# Designing a minibinder for UDP-glucose dehydrogenase

The target is UDP-glucose dehydrogenase from Bacteroidota.

Target sequence, possibly a single domain of the enzyme: MNKDKIAVIGLGYVGLPLARLFATKFNVVGFDINQSRIEALSNGIDATLEVEEEVLKSVLKTSQNDENGLICSSNLDDIKDCNYYIITVPTPIDKNNRPDLTPLYKSSETVAKVLKKGDIVIYESTVYPPV

Starting binder: SPNVRAFHFQQRPGESFEDYGQRFLDALLAGPEKVAEESKPLSPPAERVEVVILDYRLTIDIAKNNNIVDTVLRSLEDEQ

Predicted complex (target, then binder):
Amino acid sequence: MNKDKIAVIGLGYVGLPLARLFATKFNVVGFDINQSRIEALSNGIDATLEVEEEVLKSVLKTSQNDENGLICSSNLDDIKDCNYYIITVPTPIDKNNRPDLTPLYKSSETVAKVLKKGDIVIYESTVYPPV
Amino acid sequence: SPNVRAFHFQQRPGESFEDYGQRFLDALLAGPEKVAEESKPLSPPAERVEVVILDYRLTIDIAKNNNIVDTVLRSLEDEQ
């Protein structure tokens, strides 16, 4: 029986499909600072159209518990008990044709606030097709 | 706290996003040793800390103590 709890930080084009997939086998919290995004996702609606409504609803949970599934949240308290933190925020190209690392910095600072001994942090590549 | 491990789990050249996601899930199911085996670990600390994230290299100026990334790197260094 797997007792790991996974936080997926950033629920964009990459993070949401991963969070949904991981939720088939793990207790997952999808974390994003965009409250409108969290509200829509919690109702099974993915405005980015990456995950179909029925597929998303198949893993959504209505409350925190130890069962497999997905809770979407913008509340830091909901990820403090995770032991995996997977950072999937984008690195868009800024107006000077350089990667904008602000989302990466902000997400790293957020995770640093809750990291504990034994936790694992995994950074995912979010560079979308070569520019 | 000490012993936080950090990894960069990259999509491989030619790997579809679906296959990447499944490989990532399989590694998580197998445990942290499998995650480590398939990942690039963060570099050890130095006078300047370089973080290789998303195939970009960041150089953190140690004299800038308020850098957000430096906060995370200090946590990782203290845990390593």

All structures and outcomes here are computed predictions, not laboratory measurements.

## 1. V35E

True or false: the binder mutation V35E is predicted to improve on the starting design? False, predicted binding is far worse.

V35, in the binder's second helix, rests against target I122. With glutamate there, the binder cannot be placed reliably on the target. A likely reason is the cost of burying a charge against a hydrophobic side chain. The starting design remains the current lead.

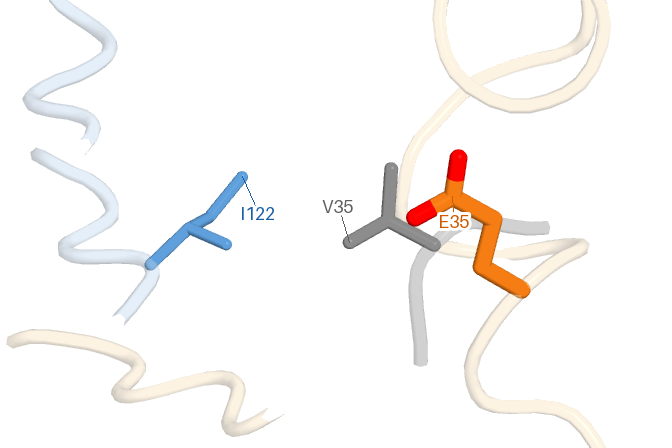
V35E beside target I122, with the old side chain in gray, the new one in orange and target residues in blue. The close-ups each come from a single predicted structure, whose polar contacts are dashed; a bond that most other predictions lack is treated as absent in the text.

## 2. Y20N

Is the Y20N variant predicted to bind worse than the current lead? Yes, it is worse.

Y20, in the binder's first helix, lies against target E124. The shorter asparagine only grazes target E124 and T126. Binder F24 picks up contact with E124, but binder F17 loses target L18, suggesting that the tyrosine ring helps seat this helix. Y20 stays.

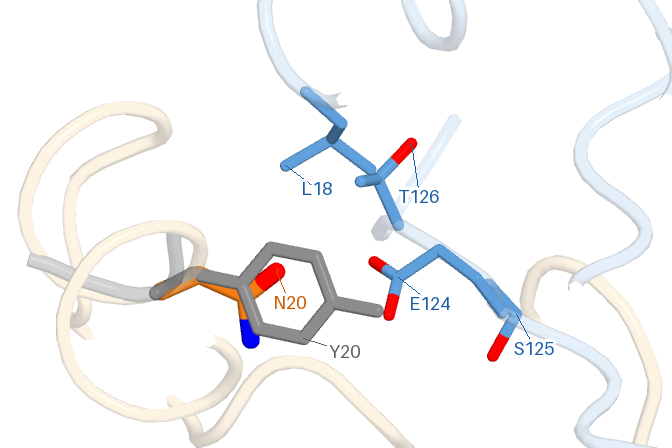
Y20N with target L18, E124, S125 and T126.

## 3. R5N and P32L

What do R5N and P32L together do to predicted binding? They weaken it greatly.

R5, in the binder's first strand, forms backbone hydrogen bonds with target D119 and V121, while P32 in the second helix touches target I120. The double mutant has no dependable bound arrangement, and this trial alone cannot divide the blame. Neither mutation is kept.

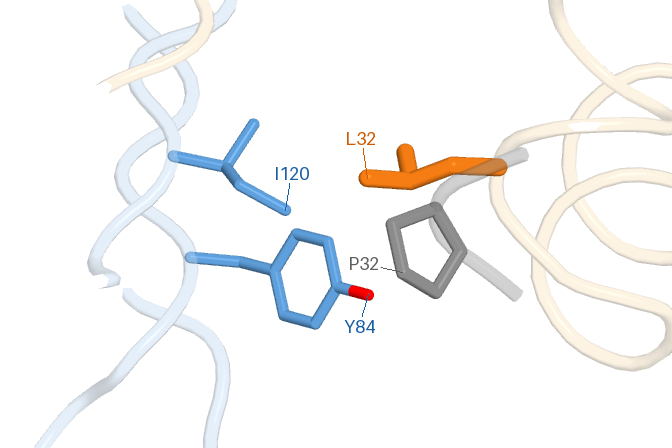
P32L with target Y84 and I120.

## 4. R5N

How would you classify R5N alone: affinity-enhancing, affinity-reducing or neutral? It is predicted to reduce affinity.

Asparagine preserves the backbone bonds to target D119 and V121, and the binder shifts so that its F9, Q10 and Q11 engage target S125. These contacts do not explain the decline, but asparagine's weak preference for β-strands might. The loss is smaller than in trial 3, implying that P32L adds harm there. R5N is dropped.

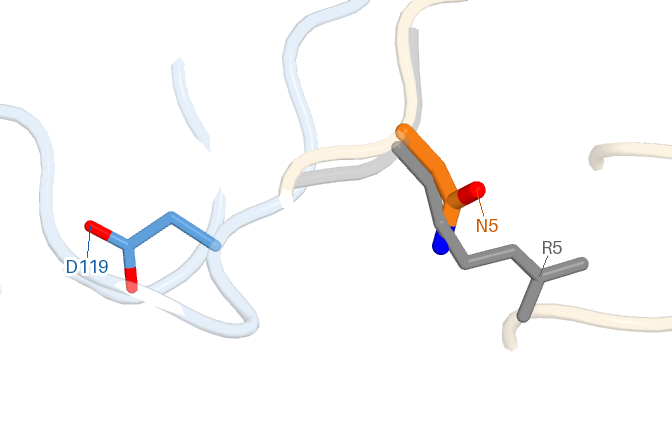
R5N beside target D119.

## 5. F17A

Can you tell whether F17A damages the interface? Yes, binding is expected to suffer.

The ring of F17, in the binder's first helix, covers a hydrophobic patch formed by target V14, P17 and L18. Alanine, presumably too short to reach it, makes no lasting contact. A new contact between binder E79 and target A112 does not make up the difference, so F17 stays.

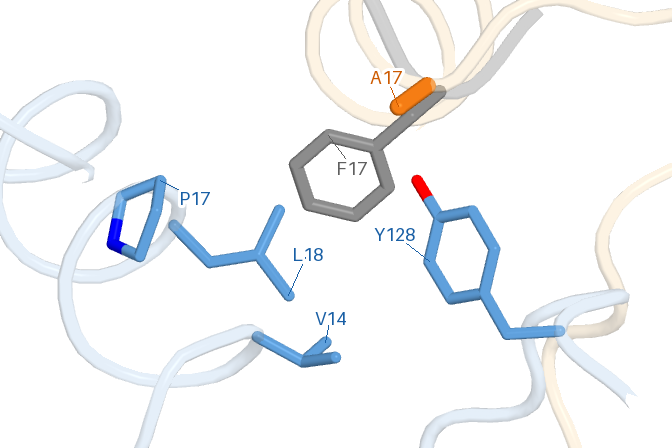
F17A with target V14, P17, L18 and Y128.

## 6. L58E

If L58E were adopted, would it be worth keeping? Not especially; predicted binding barely changes.

L58, in the binder's third strand, only brushes target L101. In the variant the binder shifts, and glutamate finds no consistent partner. The charge is probably tolerated because it can stay clear of the interface. The current lead is unchanged.

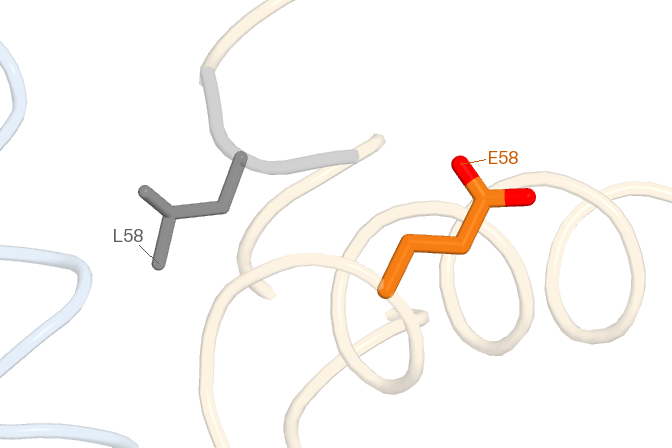
L58E, with the old binder overlaid on the new pose and no target residue near enough to draw.

## 7. R5G

True or false: the R5G variant is predicted to bind better than the current lead? False, it underperforms.

Glycine keeps the backbone bond to target V121 but loses the one to D119. As the binder moves, its F9 and Q11 bond to target S125, while its V4 and Y20 leave target L115 and E124, respectively. Like asparagine, glycine is a poor strand former, and its flexibility may loosen the pairing. R5G is discarded.

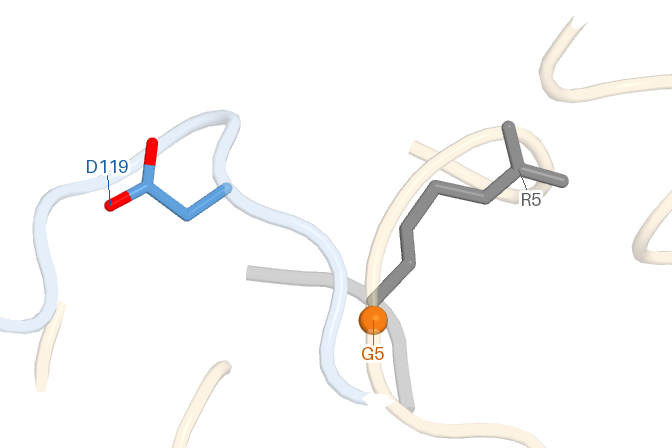
R5G beside target D119.

## 8. L28A

Is the L28A variant predicted to bind worse than the current lead? Yes, far worse.

L28, in the binder's first helix, nestles among target F22, F26, Y84 and I86. Alanine reaches only the phenylalanines, probably leaving a gap in this hydrophobic pocket. The binder shifts, gaining contacts at target S125 and T126 while its Y20 loses target E124. L28 stays.

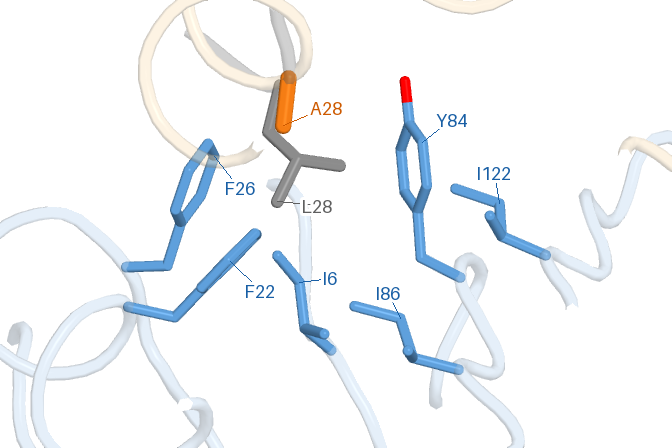
L28A among target I6, F22, F26, Y84, I86 and I122.

## 9. G31Q

What does G31Q do to predicted binding? It weakens it sharply.

Glycine and glutamine alike make only glancing contact with target Y84 from this binder loop, so local contacts explain little. The binder shifts, with the same gains and loss elsewhere as in trial 8. Glycine may allow a turn into the second helix that glutamine strains. G31 is retained.

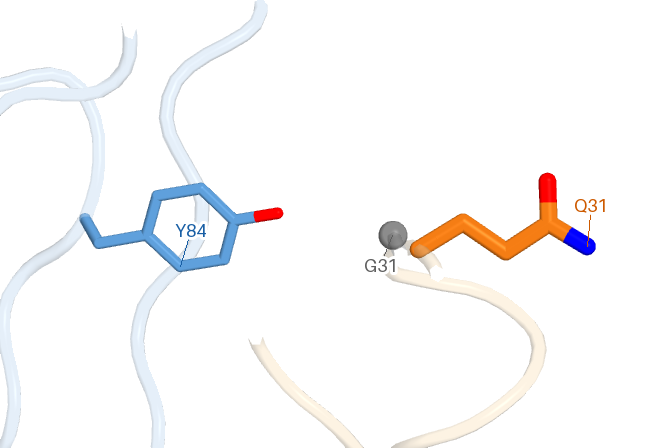
G31Q beside target Y84.

## 10. L54K

Would you classify L54K as affinity-enhancing, affinity-reducing or neutral? It is predicted to enhance affinity.

L54, in a binder loop, skims target S125, whereas lysine skims target T91. The binder repositions, and its Q11 gains a backbone bond to target S125 and contact with T126. Weaker variants gain these too, so they cannot be the whole explanation. A charged side chain may simply suit a loosely buried loop better than leucine does. The L54K variant becomes the current lead.

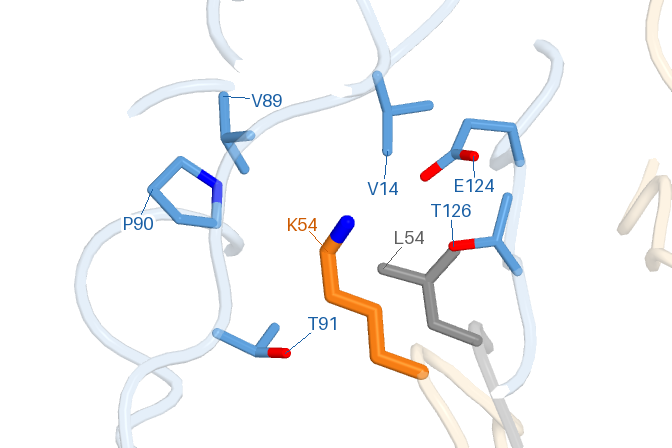
L54K near target T91, E124 and T126, with the old binder overlaid on the new pose.

## 11. I60V

Can you tell whether I60V damages the interface? No damage is predicted; binding likely holds.

In the current lead, I60 in the third strand touches target Y105. With the smaller valine, the binder shifts and this position has no persistent contact, suggesting that the original one contributes little. I60V is not carried forward.

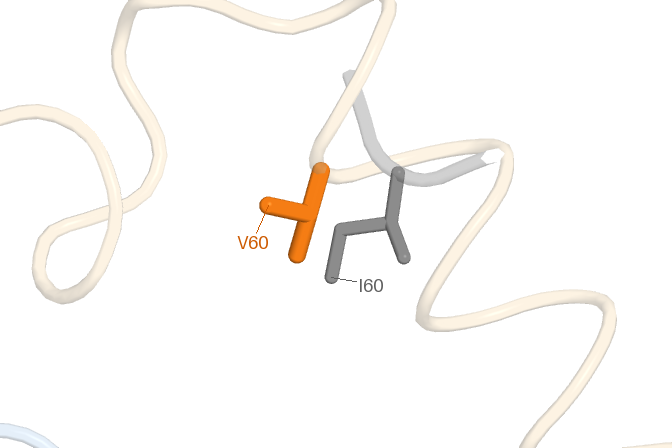
I60V, with the old binder overlaid on the new pose and no target residue within drawing range.

## 12. I60T

If I60T were adopted, would it be worth keeping? Not especially; modelled binding is about the same.

Threonine also gives up target Y105, and in the shifted complex binder Q10 meets target S125. Isoleucine, valine and threonine all branch at the β-carbon, so supporting the strand may matter more here than touching the target. The current lead stands.

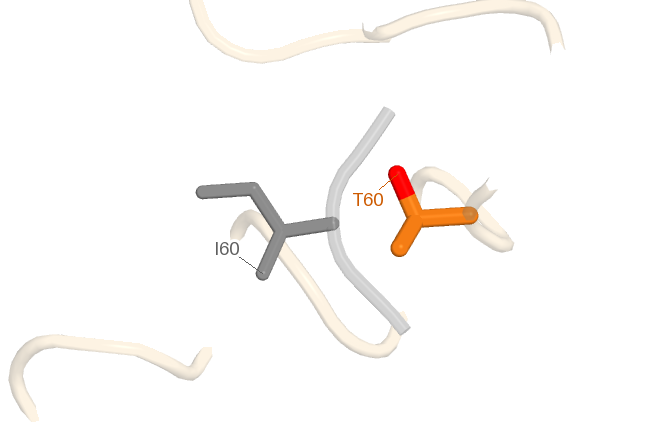
I60T, with the old binder overlaid on the new pose and no target residue close enough to show.

## 13. R5I

True or false: the R5I variant is predicted to bind better than the current lead? True, it outperforms it.

Isoleucine maintains the backbone bonds to target D119 and V121. The binder resettles: its Q10 touches target S125, its Y20 bonds to that residue's backbone, and its L28 gains contact with target I86, although its H8 loses a hydrogen bond to S125. Strand preference plausibly explains the series, since isoleucine favors strands more than arginine does, and asparagine and glycine less. R5I joins L54K in the current lead.

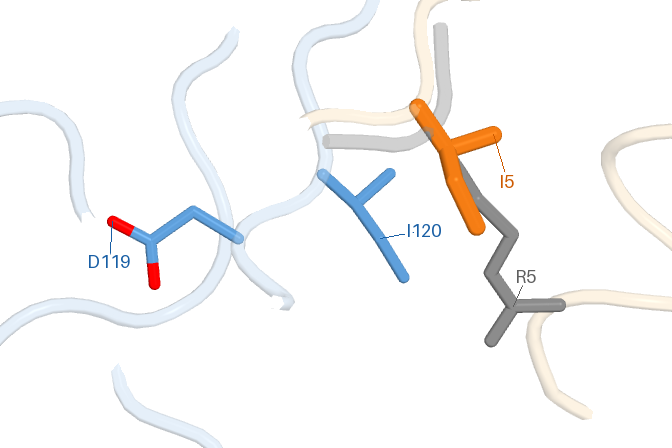
R5I with target D119 and I120.

## 14. A6S and T71I

Is the variant with A6S and T71I predicted to bind worse than the current lead? No, it is better.

T71, in the binder's fourth strand, touches target Y123, and the more hydrophobic isoleucine reaches target L104 as well. In the first strand, A6 brushes target V121, while serine lightly meets both V121 and Y123. Binder I5, F7 and H8 gain contact with target I120, I122 and Y123, respectively, as binder Q10 and Y20 release target S125. Closer nonpolar packing may explain the gain, but neither mutation is tested alone. Both are carried forward.

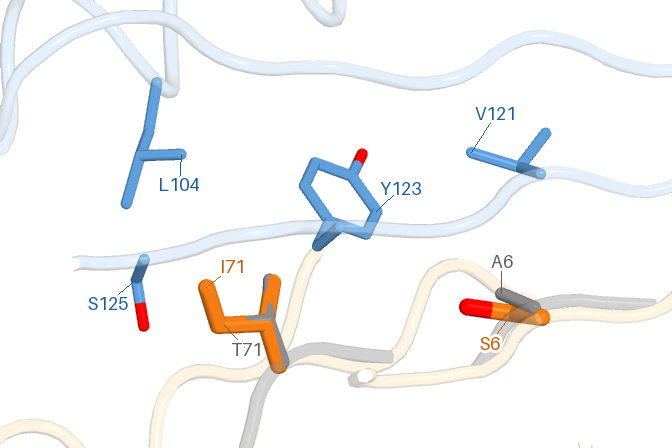
T71I and A6S with target L104, V121, Y123 and S125.

## 15. L28W

What does L28W do to predicted binding? It weakens it.

Tryptophan keeps leucine's partners, target F22, F26, Y84 and I86, and adds target I6 and I122. Along the same helix, however, binder F17 loses target P17 and L18, and binder L25 loses target F26. The bulky ring may lever the helix away. Taken with L28A, this suggests a pocket sized for leucine, which stays.

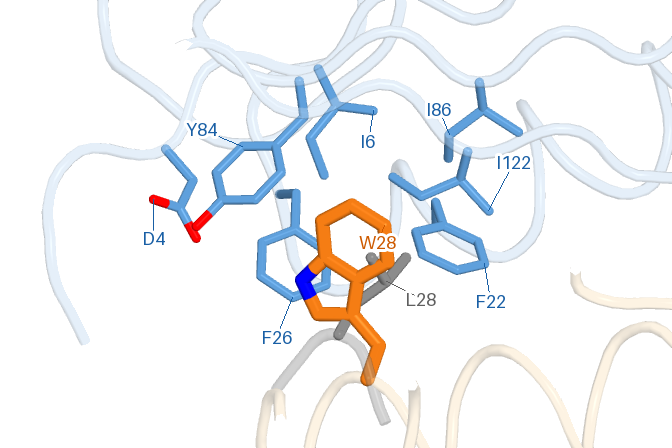
L28W among target I6, F22, F26, Y84, I86 and I122.

## 16. F24H

Is F24H best classified as affinity-enhancing, affinity-reducing or neutral? It is predicted to be neutral.

F24, in the binder's first helix, contacts target L18, F22, I86, I122 and E124. The smaller, more polar histidine keeps only F22 and E124. Meanwhile, binder Y20 forms a hydrogen bond with target E124 and binder Q11 reaches target V127, which may offset the lost packing. The current lead keeps F24.

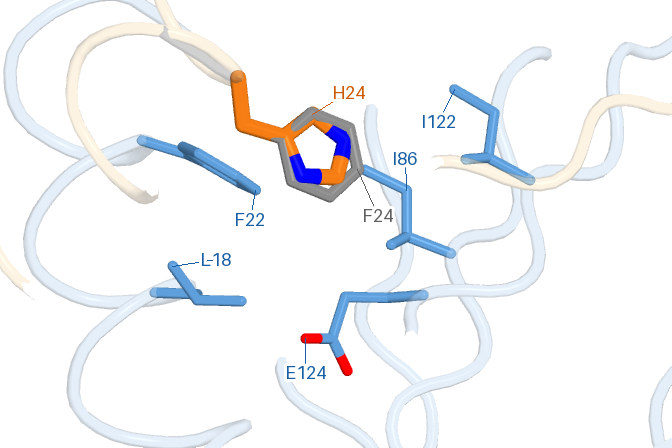
F24H with target L18, F22, I86, I122 and E124.

## 17. N3G and L58I

Can you tell whether N3G and L58I together damage the interface? They appear not to; binding is expected to hold.

Binder loop position 3 bonds to target G118 through its backbone, which glycine does just as asparagine does. In the third strand, isoleucine trades leucine's contacts with target Y105 and Y123 for target S108, while binder L73 gains target L115. The changes may balance out, and neither mutation is kept.

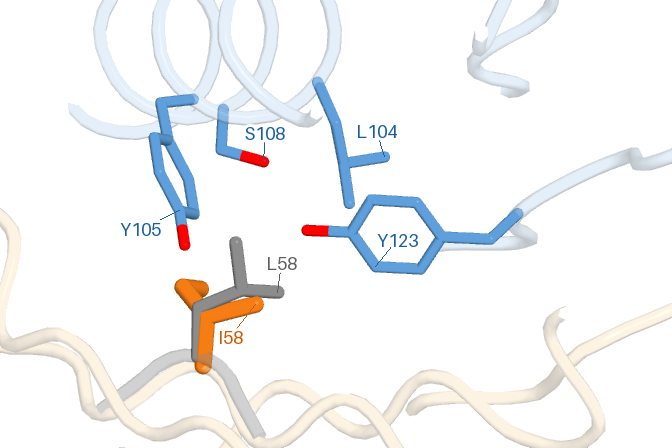
L58I with target L104, Y105, S108 and Y123.

## 18. L25Y

If L25Y were adopted, would it be worth keeping? Not especially; predicted binding hardly moves.

L25, in the binder's first helix, lies across target L21, F22, K25 and F26. Tyrosine keeps all but F26, so its ring seems to supply a comparable nonpolar surface. L25 stays.

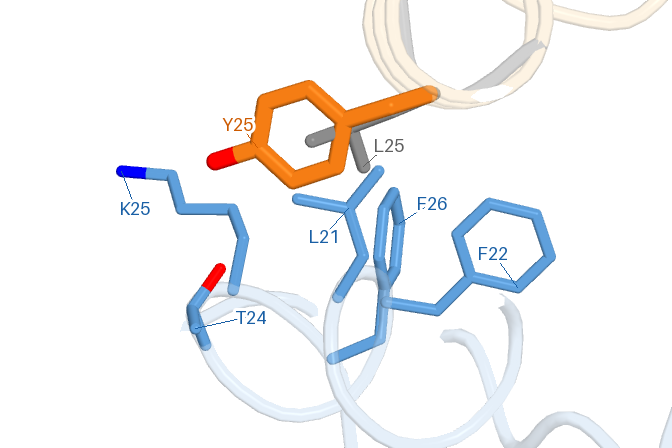
L25Y with target L21, F22, T24, K25 and F26.

## The final design and what this target wants

The best design comes from trial 14 and carries R5I, A6S, L54K and T71I. Its interface is modelled with confidence, and it is predicted to bind far better than the starting design.

Final binder: SPNVISFHFQQRPGESFEDYGQRFLDALLAGPEKVAEESKPLSPPAERVEVVIKDYRLTIDIAKNNNIVDIVLRSLEDEQ

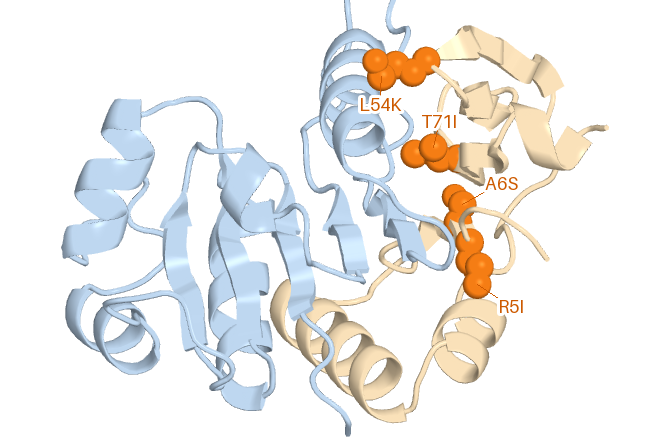
The final complex, with the target in pale blue, the binder in pale orange and side chains that differ from the start as orange spheres.

The predictions favor a binder whose first strand pairs, through the backbones of positions 5, 7 and 9, with target D119, V121 and Y123. Position 5 does best with a good strand former such as isoleucine, and worse with asparagine or glycine.

They also favor a hydrophobic face on the binder's first helix: a large side chain at 17 over target V14, P17 and L18, and leucine at 28 among target F22, F26, Y84 and I86. Tyrosine at binder position 20 suits target E124. Positions 24 and 25 are more forgiving, accepting histidine and tyrosine, respectively. Beyond that helix, binder G31, V35 and probably P32 are best preserved.

On the binder's remaining strands, nonpolar residues line the target helix around L101, L104 and Y105, with some latitude at binder positions 58 and 60. Lysine is favored at loop position 54, where it ends up beside target A112 and K113, and isoleucine at binder position 71 is favored in combination with serine at 6.

The predictions argue against placing a negative charge at binder position 35, trimming the large side chains at 17 and 20, or underfilling or overfilling the pocket around 28. Extra contacts alone are a poor guide, since several variants gain them and are still predicted to bind less well.